A protein surface that mixes oily side chains, charged groups and exposed backbone poses a chemical problem: a binder must displace water from it while giving the polar groups it covers new partners. Here that surface belongs to a GFA family protein from Pseudomonadota, and the binder is a nanobody.

Target sequence: MSYLQEGGCFCRNVRYKIKGEPVLQLFCFCSDCRMITGSDAWPGFMVRSSDFLCSLGIPKIYKKVSSEGRTVKQHFCKNCGSNLWGETEFGLISVGAGTLDNPDIFNPSNKVFTSGVPHWARVPENLESL

Starting nanobody: DVQLVESGGGLVNPGGSLRLSCAASGRTPRIIVMGWFRQAPGKEREFVVAIIIASPKDDAVSLEGRFTISRDNAKNTVYLQINSLRPEDTAVYYCASATRIRNPNGDKGEEKIYWGQGTLVTVSS

Co-folded model of the target and the binder:
């Protein structure tokens, strides 16, 4: 099995590997993503769960249940605090693009939840809103 | 409100194929993901396949290669093709659609998932 991309947390205690192309690349500007990142957006590099492998370490999981009873599992490093990826029920992993070893592979085409951003957010004009 | 209507279920022989369809109608918010789940008797509902509706192109996520999904944008319809059917594929198949709705205050995004009523697929043993 050949993996194309790798990444991990700041302290390198948690590592992952990704094979194949991402299925969606976006910025999410919702308030949950602001709180998770401490920034204006989550830079989501979304891949199929079958293309994703946590190859070293054990991340801590914060589990959030939506009002509809759906679960989002946010994975982060318990040692250094890096937020790494979110997991949802549709077989998708949203990798925080800043944790990629080669962050320049992140090439977003979409943005979401841009209407409620703080005034300092830098919302890309040329991305399609979802 | 979005209404999802599945069709195409029925009785099939092992090794056969079946094509399910799911038509979306009603007041439609921006739909981001459409897909299929299934629930066998006594089991929890499980993910089967989804199509992510995005720019510049849609993409698909599948439980395994026997399941493929396609979309007809003109009809707002997705199709699930199930090949090489096995008795363990017997289940009620549910269409699902996930969208993000705008919080009126713009502060928090909420994910809304719409479900169909289900269509029964029975694979004879």
């Amino acid at each position: 099995m050949s993996y194309l991309q790798e990444g991990g947390c700041f302290c390198r205690n948690v590592r992952y590997k990704i094979k194949g192309e991402p299925v969606l690349q976006l910025f999410c500007f919702c308030s949950d993503c602001r709180m998770i990142t401490g920034s204006d957006a989550w830079p989501g590099f979304m891949v199929r769960s079958s293309d994703f492998l946590c190859s070293l370490g054990i991340p801590k999981i914060y589990k959030k249940v939506s009002s509809e009873g759906r679960t989002v599992k946010q994975h982060f490093c318990k040692n250094c605090g890096s937020n790494l990826w979110g997991e949802t029920e549709f077989g998708l992993i949203s990798v925080g693009a800043g944790t990629l070893d080669n962050p320049d592979i992140f090439n977003p085409s979409n943005k979401v939840f841009t209407s409620g951003v703080p005034h300092w957010a830098r919302v890309p004009e040329n991305l399609e809103s979802l | 409100d979005v209404q999802l209507v599945e069709s195409g279920g029925g009785l099939v022989n092992p090794g056969g194929s079946l094509r399910l369809s799911c038509a979306a109608s009603g007041r439609t918010p921006r739909i981001i993901v459409m897909g299929w789940f299934r629930q066998a008797p006594g089991k929890e509902r499980e993910f089967v396949v989804a199509i992510i509706i995005a720019s510049p192109k849609d993409d698909a996520v599948s439980l395994e290669g026997r399941f493929t999904i396609s979309r007809d944008n003109a009809k707002n319809t997705v199709y699930l093709q199930i090949n090489s059917l096995r008795p363990e594929d017997t289940a009620v198949y549910y269409c699902a659609s996930a969208t993000r709705i705008r919080n009126p205050n713009g502060d928090k995004g909420e994910e809304k998932i719409y479900w169909g009523q289900g269509t029964l697929v029975t694979v004879s043993s």

The structures and binding effects below, however plausible, are predictions and have not been measured. Residues are numbered sequentially along each chain, without an antibody scheme. Each candidate mutates the nanobody and is compared with the baseline, the best design so far. The first baseline is the starting nanobody, which cannot be placed reliably on the target.

## Candidate 1: G106R

What does G106R, in CDR3, do to target engagement? Probably nothing: predicted binding is about the same. Neither glycine nor arginine gives a reliable binding mode, so there are no contacts to compare, and the baseline stays.

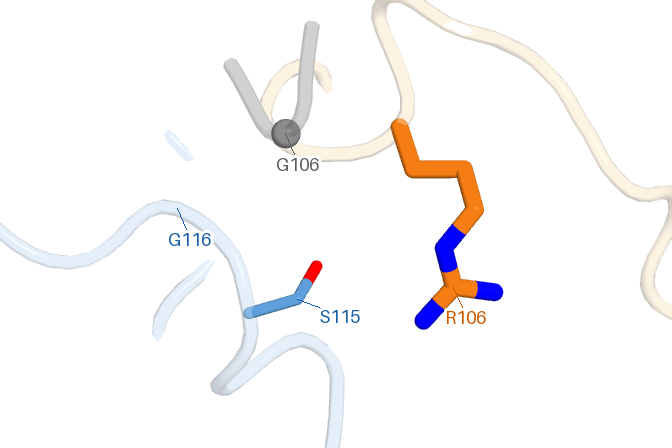
G106R with target Ser115 and Gly116; in close-ups the old side chain is gray, the new one orange and target residues blue. The close-ups each come from a single predicted structure, whose polar contacts are dashed; the text follows the consensus of the predictions, so the two can differ.

## Candidate 2: K108Y

Does K108Y, also in CDR3, impair binding? No, it improves predicted binding and becomes the baseline. The nanobody now settles on the target, yet its Tyr108 makes no consistent contact there, so the contacts leave the gain unexplained.

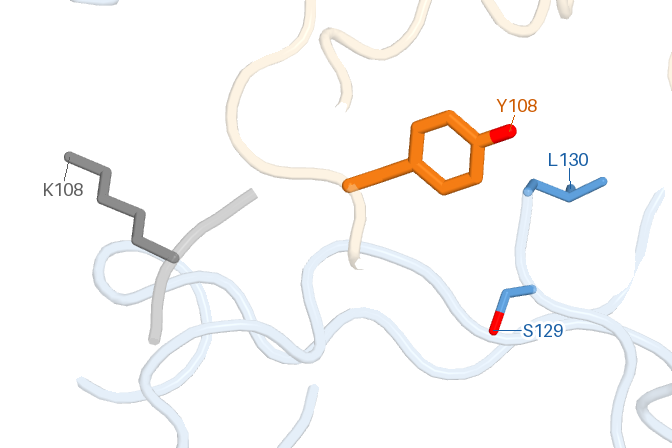
K108Y with target Ser129 and Leu130, the old binder laid onto the new pose.

## Candidate 3: A98N

If we make A98N in CDR3, do we lose affinity? No, predicted affinity is kept. Alanine and asparagine both rest against target Phe90, suggesting room for a somewhat larger, polar side chain but no reward for it. The baseline keeps alanine.

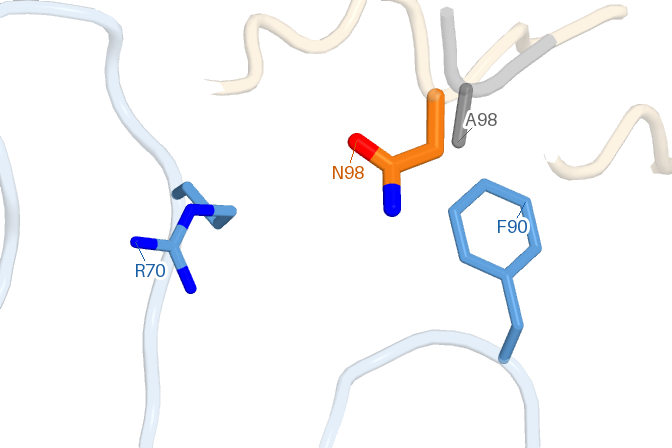
A98N with target Arg70 and Phe90.

## Candidate 4: I52V, S55N, G109E, E111G

How does engagement respond to I52V and S55N in CDR2, with G109E and E111G in CDR3? It is predicted to be far stronger, and all four enter the baseline.

Binder Ile52 touches target Leu92, whereas the smaller Val52 also meets Val23 and Leu24. Binder Asn55 hydrogen-bonds to the backbone of target Val23, where serine has no lasting contact. Position 111 gives up packing against target Phe113 for a backbone hydrogen bond to Arg70, while position 109 still has no steady partner.

Target Arg48 also changes partners, trading a salt bridge with binder Asp59 for one with Asp58, and a bond to the Ala60 backbone for one to Ala50. No single mutation can take the credit.

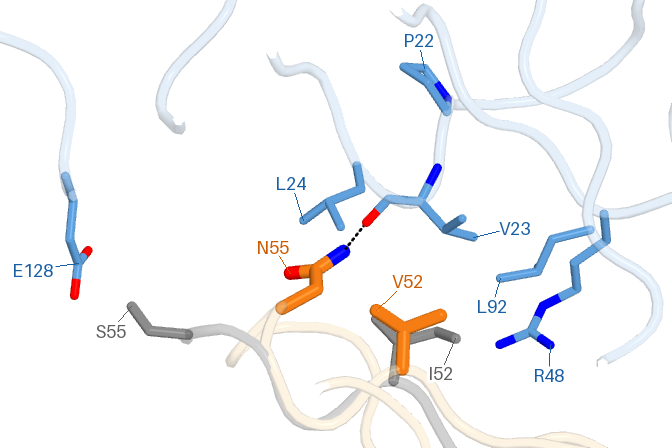
I52V and S55N with target Val23, Leu24, Arg48 and Leu92.

## Candidate 5: G35H

Does G35H, in CDR1, impair binding? Yes, predicted binding is severely impaired, and glycine stays. Binder Gly35 only grazes target Phe90, and with histidine the nanobody has no reliable placement. There may be no room for a ring here.

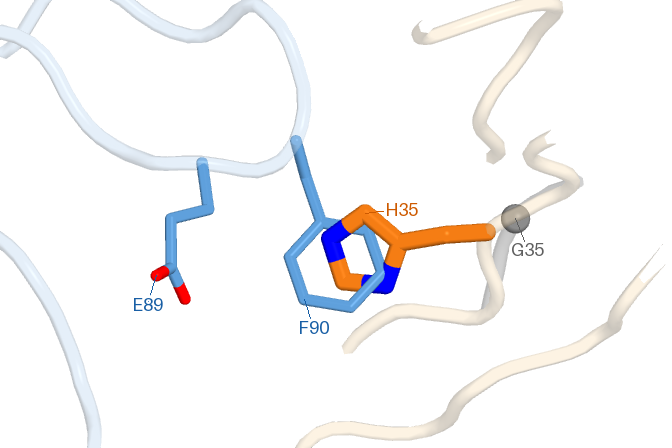
G35H laid onto the earlier pose, with target Glu89 and Phe90.

## Candidate 6: I51Y

If we make I51Y in CDR2, do we lose affinity? Yes, predicted affinity falls sharply, so the baseline stands. Binder Ile51 merely brushes target Arg48, yet tyrosine leaves the binding mode uncertain. So slight a contact explains little; isoleucine may instead support the loop's shape.

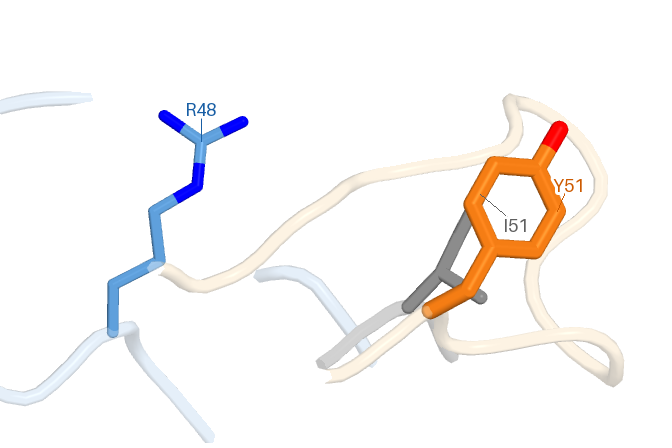
I51Y with target Arg48.

## Candidate 7: I113N

What follows for engagement from I113N in CDR3? It is predicted to be much weaker, and the mutation is dropped. Binder Ile113 lies against target Arg70 and Phe90. Asparagine keeps Arg70 and hydrogen-bonds to target Glu89, but leaves Phe90. Meanwhile, target Arg48 returns to binder Asp59, losing Asp58 and Ala50. The new hydrogen bond apparently cannot repay the lost nonpolar packing and this rearrangement.

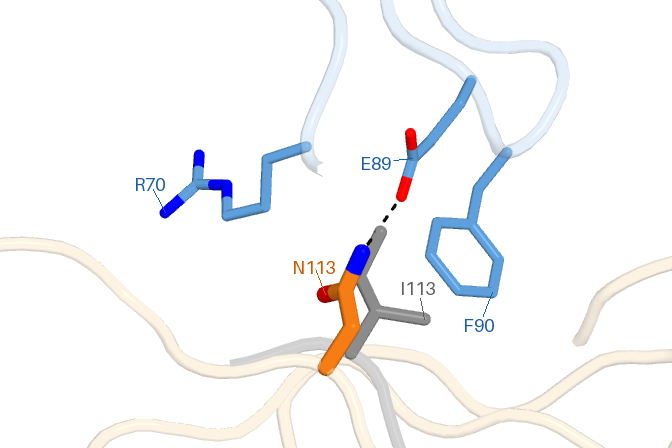
I113N with target Arg70, Glu89 and Phe90.

## Candidate 8: I51V, N55D

Do I51V and N55D, both in CDR2, impair binding? Yes, modelled binding weakens, and neither is kept. Binder position 51 skims target Arg48 either way. Asp55, however, loses asparagine's hydrogen bond to the target's Val23 backbone and only brushes Pro22 and Val23. Aspartate lacks the amide hydrogen donor, a plausible cause, although I51V may contribute.

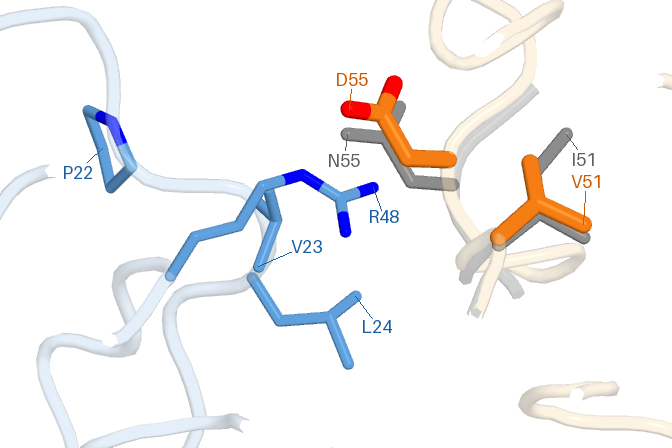
N55D and I51V with target Pro22, Val23, Leu24 and Arg48.

## Candidate 9: I113M

If we make I113M, does affinity suffer? No, it is expected to hold about level, and the baseline is unchanged. Methionine exchanges contact with target Arg70 for Glu89 while staying against Phe90. Set beside asparagine, this suggests that nonpolar contact with that ring matters more than the side chain's exact shape.

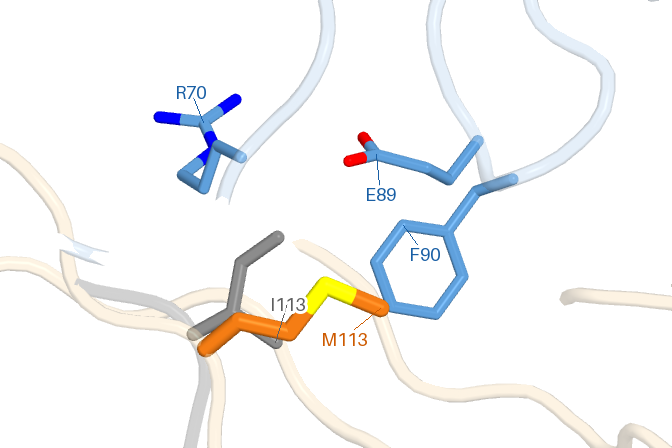
I113M with target Arg70, Glu89 and Phe90.

## Candidate 10: G35A, A54S, D58L, R100H

What do G35A, A54S, D58L and R100H, spread over all three CDRs, do to engagement? It is predicted to be far weaker, and all are discarded. In the baseline, binder Gly35 sits near target Phe90, Asp58 pairs with target Arg48, and Ala54 and Arg100 touch target Leu130, with Arg100 also bonding to its backbone. The candidate has no dependable pose. Leucine cannot form the salt bridge, but any of the four could be responsible.

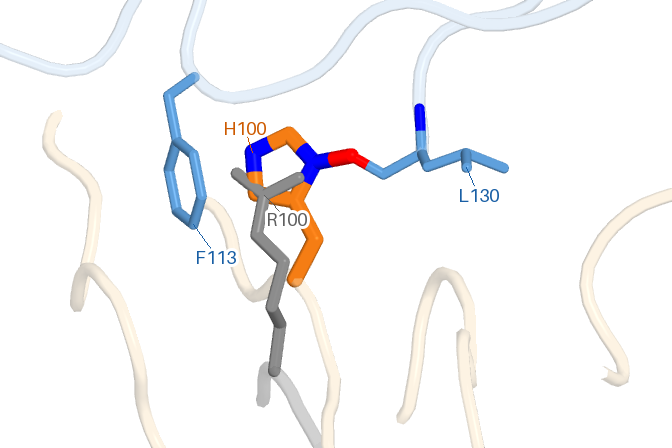
R100H with target Phe113 and Leu130.

## Candidate 11: R30Y, A50Y

Do R30Y in CDR1 and A50Y in CDR2 impair binding? Yes, computed binding is far poorer, and the baseline holds. Binder Arg30 contacts target Leu130, while Ala50 nestles against target Phe90 and bonds through its backbone to Arg48. With the tyrosines, no clear binding mode remains. Crowding at position 50 is plausible, though the pair is not separated.

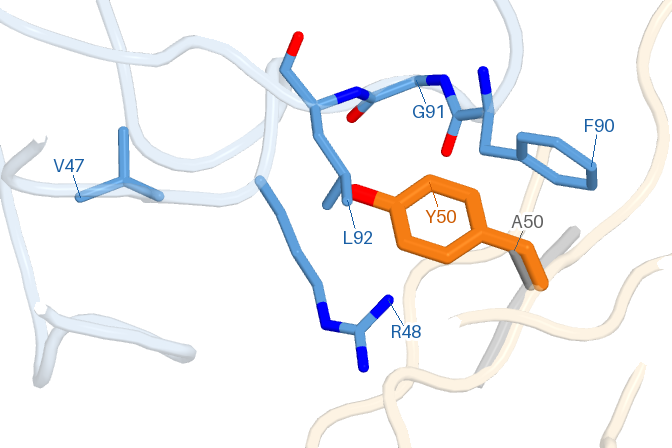
A50Y laid onto the earlier pose, with target Arg48, Phe90 and Leu92.

## Candidate 12: V52L, K112Y

If we make V52L in CDR2 and K112Y in CDR3, do we lose affinity? Yes, predicted affinity drops steeply, and both are rejected. Binder Val52 fits against target Val23, Leu24 and Leu92, and binder Lys112 forms a salt bridge with target Glu68. The candidate cannot be placed reliably, perhaps because leucine fits poorly, because tyrosine removes the charge, or both.

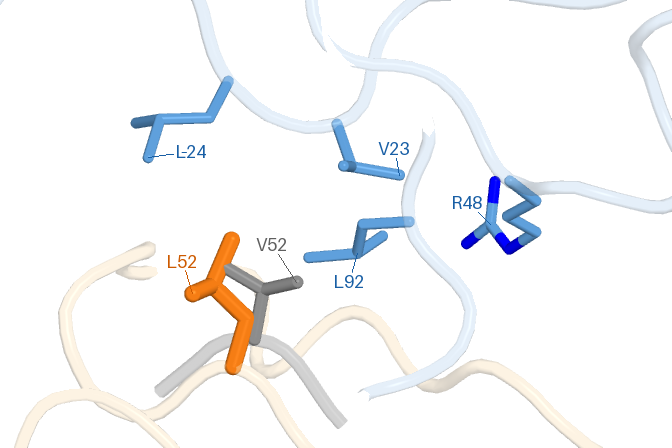
V52L with target Val23, Leu24, Arg48 and Leu92.

## Candidate 13: Y108R, I113V

How do Y108R and I113V, both in CDR3, affect engagement? It is predicted to strengthen, giving a new baseline. Binder Val113 keeps target Arg70 and Phe90, adds Gly69, and makes a backbone-to-backbone hydrogen bond with Glu68. Binder Arg108 grazes target Ser115, where tyrosine has no stable contact, and the backbone of binder Glu109 now bonds to that serine.

The gain comes even though binder Glu110 leaves target Phe113 and approaches the like-charged Glu68. The shorter valine may let the backbones draw closer, but the two mutations are judged only together.

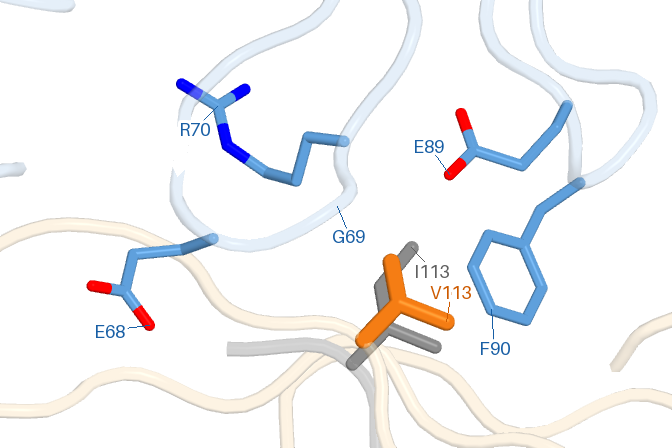
I113V with target Glu68, Gly69, Arg70 and Phe90.

## Candidate 14: A54W

Does A54W, in CDR2, impair binding? Yes, predicted binding declines, and alanine remains. Both side chains lean on target Leu130, so the contacts do not explain the loss. Tryptophan finds no new partner, and its bulk may be awkward to accommodate.

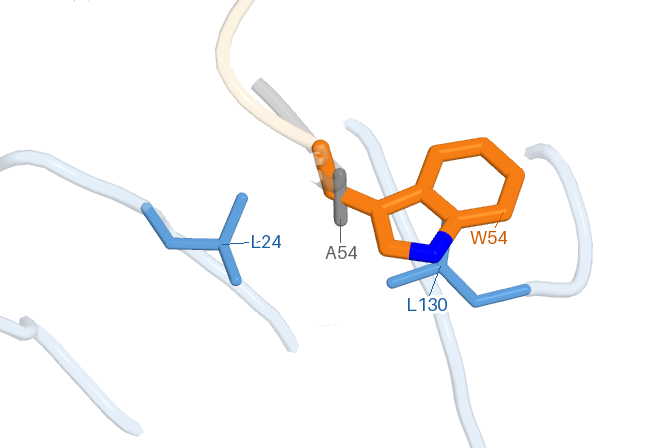
A54W with target Leu24 and Leu130.

## Candidate 15: S97T, D107Y

If we make S97T and D107Y in CDR3, is affinity lost? Yes, a large fall is predicted, and neither carries forward. Binder Ser97 and Asp107 only skim target Phe90 and Ser115, respectively, yet the candidate has no trustworthy pose. Such light contacts do not account for this; a change in loop shape might.

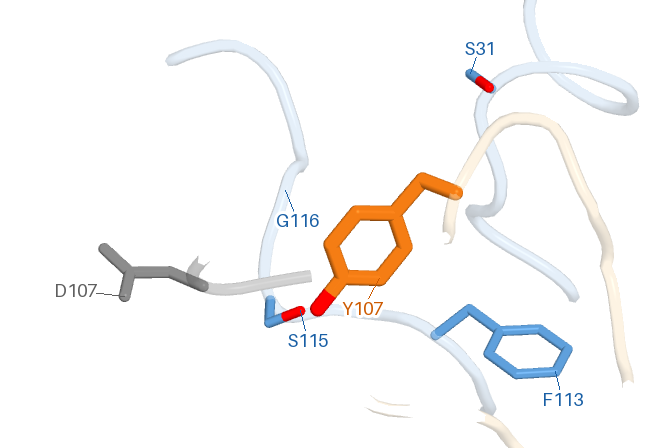
D107Y laid onto the earlier pose, with target Phe113, Ser115 and Gly116.

## Candidate 16: I51H

What is the consequence of I51H for engagement? It is expected to be much weaker, so isoleucine stays. Histidine loses only a glancing contact with target Arg48. As with tyrosine, the size of the penalty suggests that a ring here disturbs the nanobody's own packing.

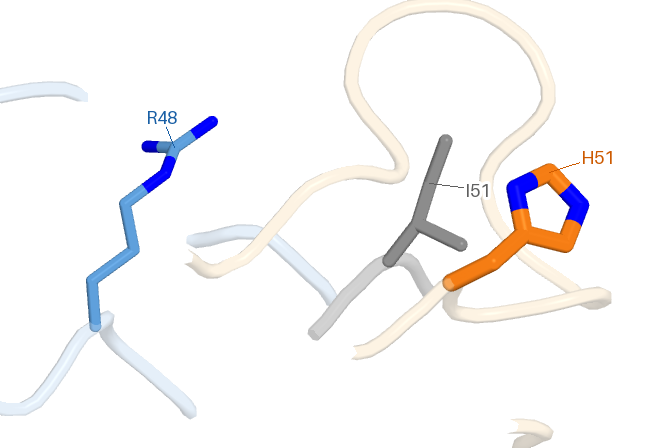
I51H with target Arg48.

## Candidate 17: R100I

Does R100I, in CDR3, impair binding? No, predicted binding improves, and the mutation is kept. Isoleucine gives up arginine's hydrogen bond to the target's Leu130 backbone but retains packing against Val112, Phe113 and Leu130. Binder Arg30 and Ile32 gain contact with that leucine, and Arg30 bonds to the backbone of target Ser129. A compact, uncharged side chain seems to suit this oily patch and may let CDR1 approach.

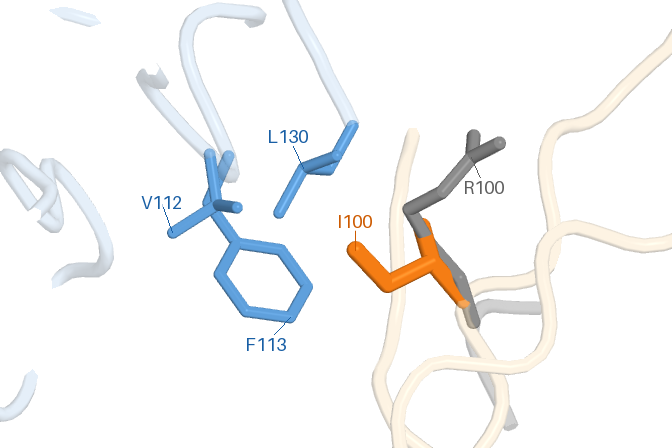
R100I with target Val112, Phe113 and Leu130.

## What this target wants

Candidate 17 is the best design overall, with far stronger predicted binding than the start. Its net mutations are I52V, S55N, R100I, K108R, G109E, E111G and I113V.

Final sequence: DVQLVESGGGLVNPGGSLRLSCAASGRTPRIIVMGWFRQAPGKEREFVVAIVIANPKDDAVSLEGRFTISRDNAKNTVYLQINSLRPEDTAVYYCASATIIRNPNGDREEGKVYWGQGTLVTVSS

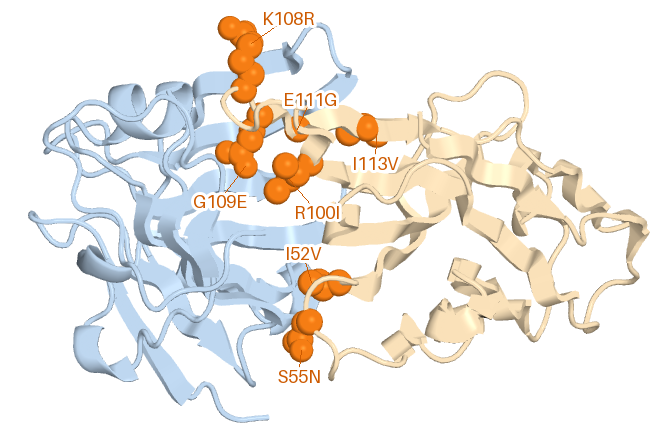
The final complex, with the target pale blue, the binder pale orange and side chains that differ from the start as orange spheres.

The predictions favor a nonpolar cradle for target Phe90, built from binder Val33, Ala50, Ala96, Ala98 and Val113 with framework Phe37 and Phe47. Binder position 113 accepts valine, isoleucine or methionine, but suffers with asparagine. Modest nonpolar side chains cover the other oily patches: binder Val52 on target Val23 and Leu92, Ala54 on target Leu24 and Leu130, and Ile100 on target Val112, Phe113 and Leu130.

Around these, the favored design supplies polar partners. Binder Asn55 bonds to the target's Val23 backbone, and binder Glu109 to the target backbone from Phe113 to Ser115. The binder's acidic Asp58 and basic Lys112 pair with target Arg48 and Glu68, respectively, although neither salt bridge is tested alone.

The predictions disfavor rings at binder positions 35, 51 and 54 and, less certainly, added bulk at 50 and 52 or aspartate at 55. They also counsel care with residues that scarcely reach the target, since these may hold the binding loops in shape.